# Shaping a minibinder for a SnoaL-like protein

The target is a SnoaL-like domain-containing protein from Cytophagales, and the sequence used here may be just one domain of it.

Target sequence: MTTFLTGCTFVVLNPIKKFKSTKTMKTAKEIVMNYMQEVWVNRRVDAIDRYISPQTFIQHNPNLDNGREALKQFLPYLFGTIMPQGSWEVKRVIAENDLVVVHSLAVAASGHRGTAVVDIFRVDDNQIVEHWDLSHEVPDTTRSGNPIV

Starting minibinder, 93 residues: MKTAAEQRRAIDEALAQVEKLIEIVERRPDDAPNEEVRRILEILAEVLRSVRDNGNLDDPANRSHLRALIGFFVMFASDPESKRLVRLLRRLL

This is the structural model for those sequences.
Amino acid sequence: MTTFLTGCTFVVLNPIKKFKSTKTMKTAKEIVMNYMQEVWVNRRVDAIDRYISPQTFIQHNPNLDNGREALKQFLPYLFGTIMPQGSWEVKRVIAENDLVVVHSLAVAASGHRGTAVVDIFRVDDNQIVEHWDLSHEVPDTTRSGNPIV
Amino acid sequence: MKTAAEQRRAIDEALAQVEKLIEIVERRPDDAPNEEVRRILEILAEVLRSVRDNGNLDDPANRSHLRALIGFFVMFASDPESKRLVRLLRRLL
Repeated sequence: MTTFLTGCTFVVLNPIKKFKSTKTMKTAKEIVMNYMQEVWVNRRVDAIDRYISPQTFIQHNPNLDNGREALKQFLPYLFGTIMPQGSWEVKRVIAENDLVVVHSLAVAASGHRGTAVVDIFRVDDNQIVEHWDLSHEVPDTTRSGNPIV
Repeated sequence: MKTAAEQRRAIDEALAQVEKLIEIVERRPDDAPNEEVRRILEILAEVLRSVRDNGNLDDPANRSHLRALIGFFVMFASDPESKRLVRLLRRLL
């Protein structure tokens, strides 16, 4: 497997590969954190095109279709109709290789307890390509007294 | 494959559950999470009545709208009566 080590692996000398690699190298964690901040926290739905692959977005939420276009149709309704006064706060982000887990508090309106949300994303070639989620209503109290977020 | 009659009965069952949940929410008007849930329930009732009366649940736009409403609803409601509504709605779709 030395073919790349000969003329075909002129990494420094290939201007086209260099031009493509001037694209900022980002970790899966950084990509997902920026996505959550721009789209979910700041409600910039158009930013989806910057983070989610146009070719592949495998959706595991039982209520959403595959593809970033389904999400782009869903979010304006969520932000504008369902939770116009709501907020999305990222609490914890954990990443391993191409998988990123985001723990968030979603609040539909000021003063409400909200919902704990766990999102899992897979990143491939600097793009989000797959999504799972789970959620749990924030209760009035917990047995331990510790909040679920 | 559901017949038109089976589909209408399933819609009626889901609508009855929505109306039940609205009554539950209205009995407890000061409960903090209720307003968003009530808003979603009222929209659900309106959409369900429309697709029932017009016979157009199979229209992709109506199915997509109901799926979105389920997605919003499960974010804010997880009690047993709400879970029953989710099951009924998922059976329609």

The site on the target combines a largely greasy helical stretch (F74, Y77, L78, T81, I82), a face of strands (including W88, A106, T115 and E137) and several loops. One loop carries N61 and N63, another H112 and R113. The binder meets this surface mainly with its second and third helices.

Every structure and outcome here is a computer model's prediction, not a lab measurement. Each mutant is made from the best design so far, called the template, and compared with it.

## The third helix against the target's strands and helix

Swapping in M75Y is predicted to leave the binder a weaker binder of the target. In the template, M75 rests against the target's W88 and makes a backbone hydrogen bond to T115. With tyrosine, the model cannot place the binder reliably. A rigid, hydroxyl-tipped ring may fit less easily here than a flexible methionine. The template keeps M75.

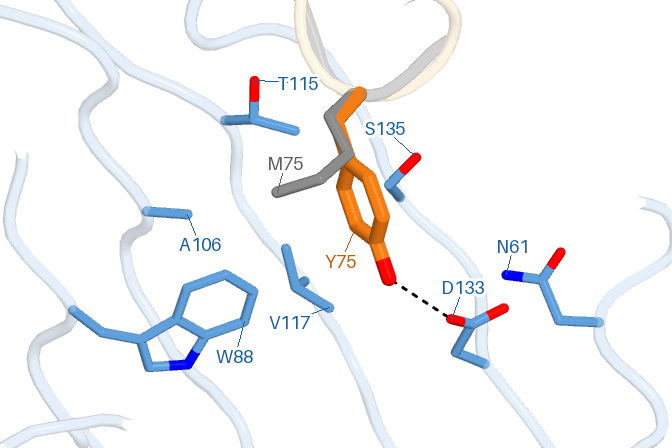
M75Y near the target's W88, T115 and V117, with the old side chain in gray, the new one in orange and target residues in blue. The close-ups each come from a single predicted structure, whose polar contacts are dashed; the text counts only contacts that most of the models share.

Our model suggests that R39G/V74Q/M75A/R90Q hinders recognition of the target. The binder's V74 only grazes the site, but R39 hydrogen-bonds to the backbone of the target's I82, R90 bonds to N63, and M75 leans on W88. Trimming these side chains could cost both polar and greasy contacts. The mutant has no dependable pose, no single swap can be blamed, and the template stands.

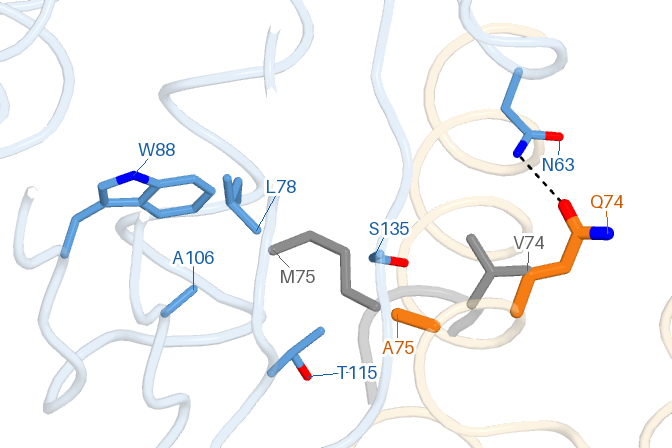
M75A and V74Q, with the target's N63, W88, T115 and S135.

As for A68L, the binder is expected to end up binding about as well as before. Alanine touches the target's F74, and leucine reaches Y77 too. Elsewhere, the binder's F76 picks up the target's I82, while its E36 loses a hydrogen bond to H112. There seems to be room for a larger greasy residue, but no net reward, so A68 stays.

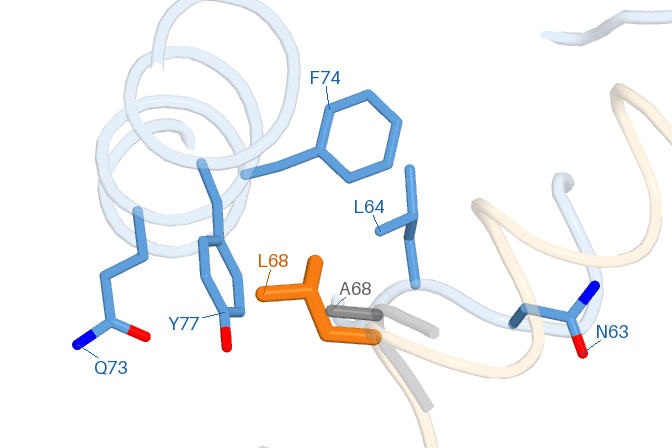
A68L beside the target's Q73, F74 and Y77.

## The second helix and the histidine loop

Swapping in E36D/I43E should, by prediction, make a stronger binder. The shorter D36 keeps the glutamate's contacts with the target's A108 and H112, hydrogen bond included. E43 still lies against the target's T81, as isoleucine did, and adds a hydrogen bond to Y77, whose hydroxyl is a natural partner for a carboxylate. The binder's F76 also gains the target's G114, though R39 loses its backbone bond to I82. The new tyrosine bond is a plausible source of the gain, but neither swap is tested alone. This mutant becomes the template.

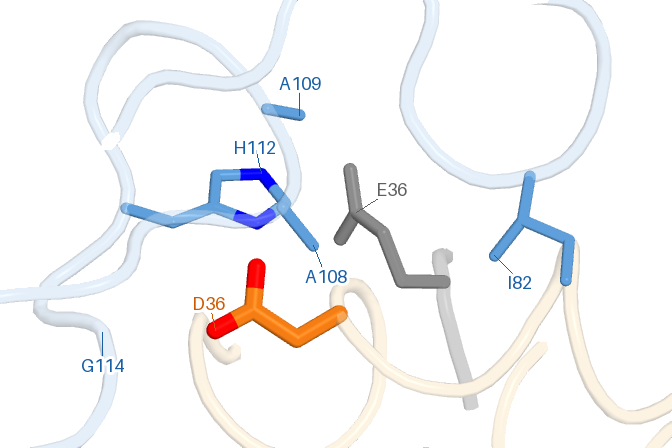
E36D with the target's A108, A109 and H112.

Our model suggests that P33E severely hinders recognition of the target. The binder's P33 sits against the target's R113, and glutamate might seem a good match for that positive charge. Yet no trustworthy pose emerges. Proline's rigidity may help position this template's second helix, though the contacts don't settle the question. The swap is dropped.

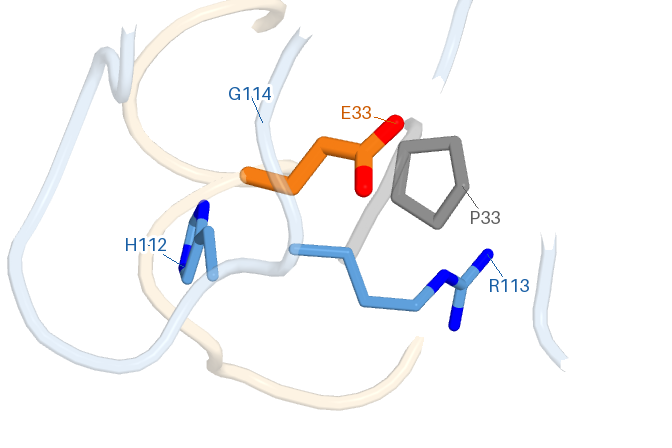
P33E laid onto the template's pose, beside the target's H112, R113 and G114.

## Around the target's F74 and N63

As for E35D/A68K/L69I/R90V, the binder ends up binding far worse in the prediction. In the template, these positions touch the target's H112, F74, Y77 and N63, respectively. Valine cannot replace arginine's hydrogen bond to N63, and lysine brings a charge to a greasy patch. Either could hurt, but the model finds no convincing arrangement and the swaps cannot be separated. None is kept.

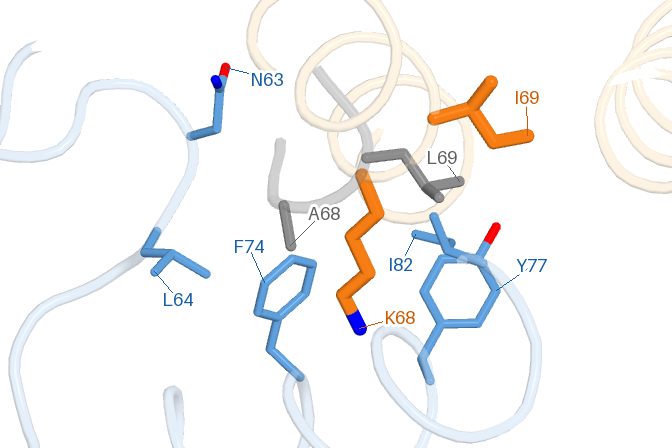
A68K and L69I near the target's F74, Y77 and I82.

Swapping in G71Q is predicted to give a much stronger binder. Glycine, with no side chain, hardly reaches the target's N63. Glutamine hydrogen-bonds to both N61 and N63 and lies against F74. Its amide can donate and accept hydrogen bonds, which suits asparagine partners, and it also favors a helix more than glycine does.

The binder's second helix adjusts too. R39 regains the target's I82 backbone, E43 bonds to T81 and P33 meets H112, while E35 and D36 give up some packing against the histidine loop. The gain belongs to this one swap, most likely because it fills a gap with matching chemistry. G71Q joins the template.

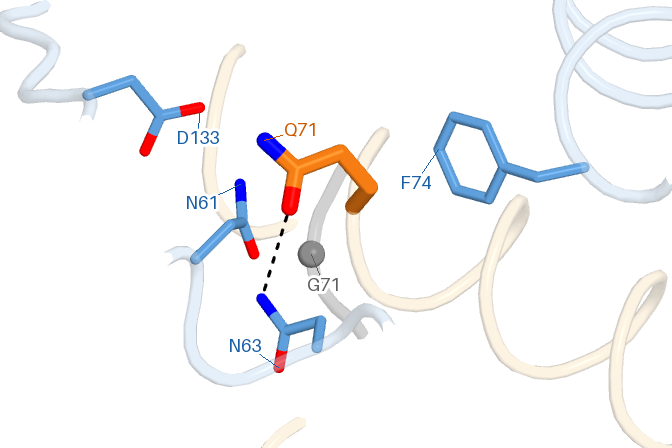
G71Q with the target's N61, N63 and F74.

## The rim of the site

Our model suggests that E19A/P33E/H65K/A77R enhances recognition of the target. Binder position 19 has no lasting target contact either way. K65 lies on the target's Y77 as histidine did, and the binder's R77 keeps alanine's backbone bond to E137. E33 stays against the target's H112 and adds a hydrogen bond to the backbone of R113. Elsewhere, D36 packs against H112 again, E43 trades its bond with T81 for one with Y77, and the binder's A61 and S64 lose bonds to the target's helix.

P33E, so costly earlier, now belongs to an improved mutant. G71Q or the accompanying swaps may have changed what this position tolerates, but that does not show that E33 itself helps. All four swaps enter the template.

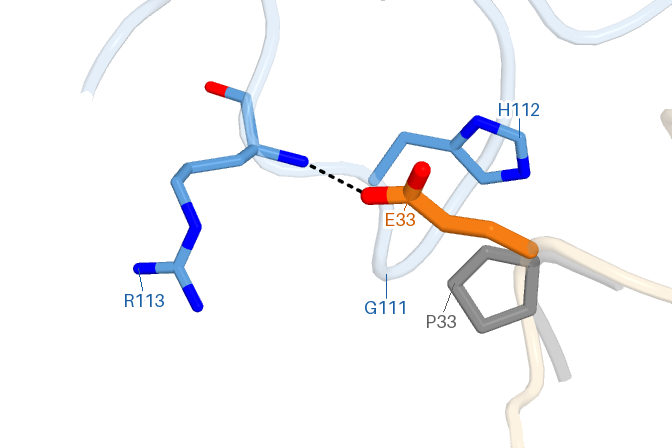
P33E beside the target's G111, H112 and R113.

## The third helix on the strand face

As for A68G/F76T, the binder is expected to bind far worse. The binder's F76 nestles among the target's M83, A106, V107, A108, G114 and T115, whereas threonine only skims that surface. G68 likewise gives up alanine's packing on the target's F74 and Y77, and the binder's R77 loses its backbone bond to E137. Both swaps remove greasy surface and favor a helix less, so either may contribute. The template is unchanged.

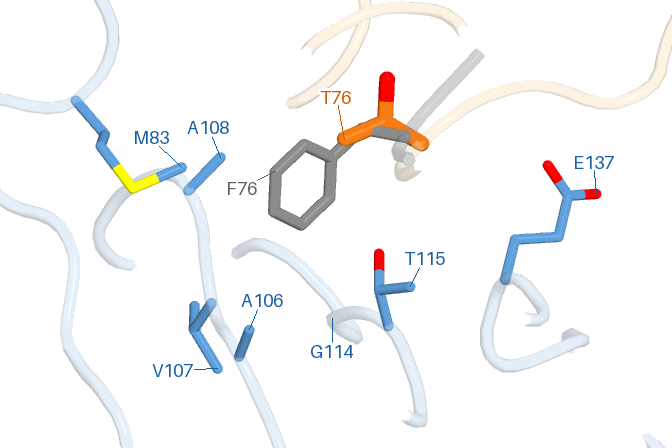
F76T with the target's M83, A106, A108 and T115.

Swapping in A68M/M75W/R77H/R90H is predicted to leave a much weaker binder. M68 extends to the target's L78 and I82, and W75 adds W40, F74 and L78 to methionine's contacts. H90 still bonds to the target's N63. However, H77 all but leaves E137, and the binder's E33 loses its bond to R113. More contact is not always a better fit: the extra bulk may nudge the binder away from its polar partners, though no single swap is isolated. The set is discarded.

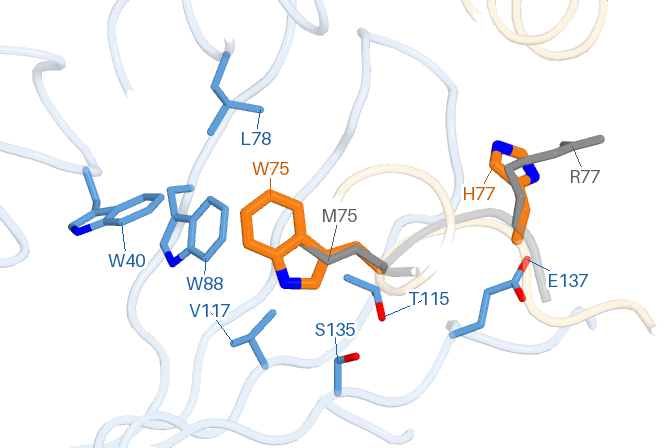
M75W and R77H with the target's W40, L78, W88, T115 and E137.

Our model suggests that F76M greatly hinders recognition of the target. Methionine is greasy too, but it reaches just the target's A108 and H112, abandoning most of the ring's footprint. The binder's M75 slips off W88, and its bonds to the R113 and E137 backbone partners' side of the site, made by E33 and R77, disappear. Shape apparently matters as well as hydrophobicity, and F76 stays.

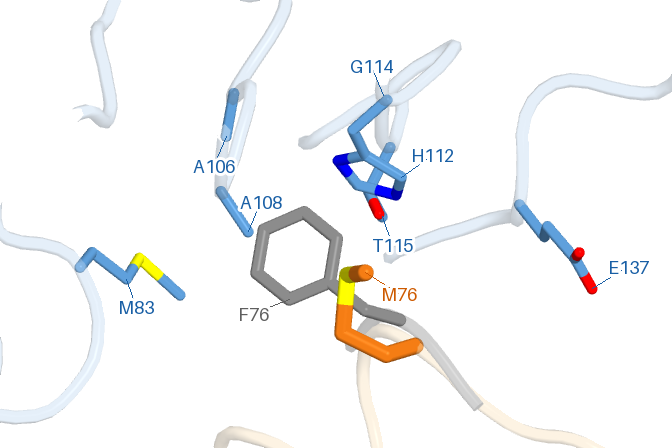
F76M with the target's M83, A106, A108 and H112.

As for F76Q, the binder again ends up far worse in predicted binding. Glutamine makes a hydrogen bond to the target's T115 but loses the ring's packing, and the binder's bonds to H112, R113 and E137 go too. The amide that suits position 71 seems a poor match for this patch of small and nonpolar residues, where a flat ring can lie close. The template keeps its phenylalanine.

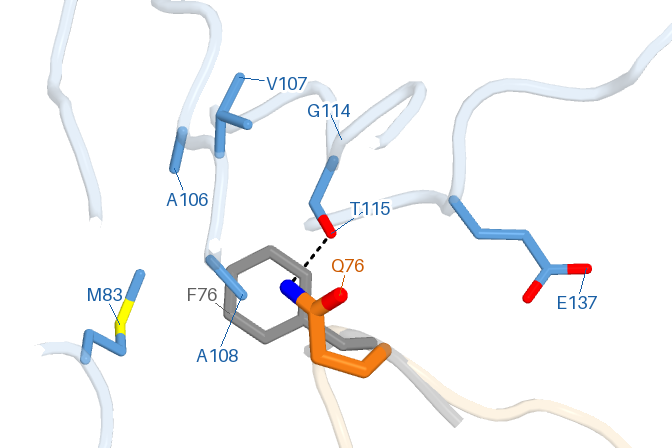
F76Q with the target's A106, A108, G114 and T115.

## The histidine loop and the tyrosine edge

Swapping in E33R/K65N is predicted to leave an about equally good binder. R33 touches the target's G111 and H112, but gives up the backbone bond to R113 and brings a like charge near it. N65 rests on the target's Y77 just as lysine did. The binder's R77 also loses its bond to E137, so neither backbone bond appears essential by itself. With no clear gain, the template stands.

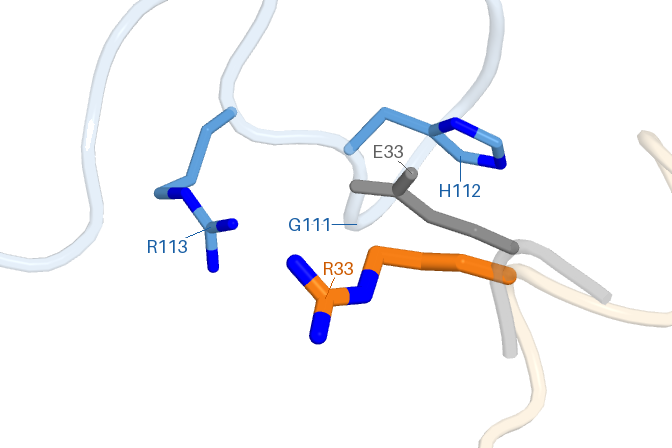
E33R beside the target's G111, H112 and R113.

Our model suggests that E33T/R39W/R67Y/F76Y strongly hinders recognition of the target. The swaps replace E33's link to the target's R113, R39's bonds to the backbone of T81 and I82, and R67's salt bridge with the target's D65. They also add a hydroxyl to the snugly seated F76 ring. The model offers no credible pose, so the cause remains open, and all four are rejected.

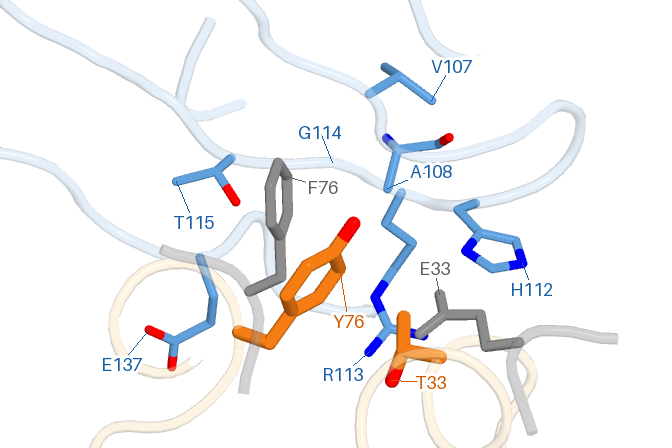
F76Y and E33T with the target's A108, H112, R113 and T115.

As for L69Y, the binder is expected to bind about as well as before. Tyrosine keeps leucine's packing on the target's Y77 and I82 and adds a hydrogen bond to Y77. Meanwhile, the binder's E43 loses its own bond to Y77 and its packing on Y77 and T81. One contact seems simply to replace another, and L69 stays.

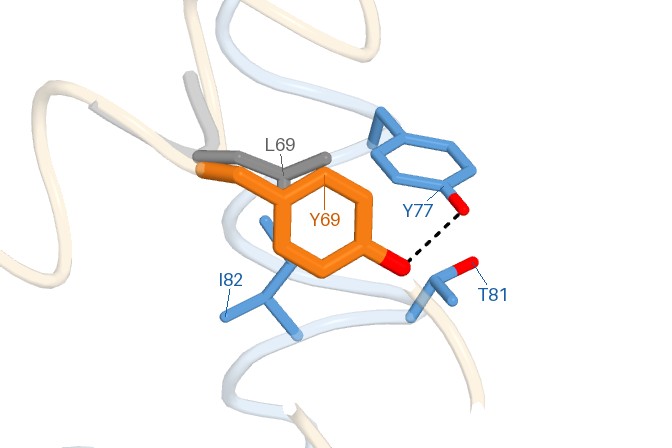
L69Y with the target's Y77, T81 and I82.

## The whole interface

The best design carries E19A/P33E/E36D/I43E/H65K/G71Q/A77R. It is predicted to bind far better than the starting design, and the model is confident in its interface.

Final sequence: MKTAAEQRRAIDEALAQVAKLIEIVERRPDDAENEDVRRILEELAEVLRSVRDNGNLDDPANRSKLRALIQFFVMFRSDPESKRLVRLLRRLL

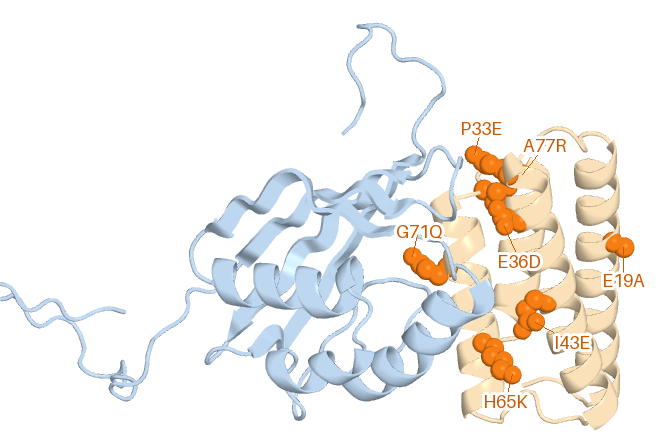
The final complex, with the target in pale blue, the binder in pale orange and side chains that differ from the start as orange spheres.

The predictions favor a binder whose third helix carries most of the interface. Position 71 wants a side chain like glutamine that can bond to the target's N61 and N63. Position 76 wants phenylalanine, lying on the surface around the target's A106, A108 and T115, and position 75 does best with methionine against W88. Binder positions 68, 69 and 72 supply greasy contact with the target's helix, although enlarging 68 or 69 brings no gain.

Around this core, the favored design has acids at 36 and 43 for the target's H112 and Y77, and arginines at 39, 67 and 90 for its helix backbone, D65 and N63. These are tested only in combinations, so their individual worth is less certain. Binder position 65 looks tolerant, while 33 depends on context. The predictions argue against replacing F76 with a flexible or polar side chain, putting a bulky ring at 75, or removing several polar contacts at once.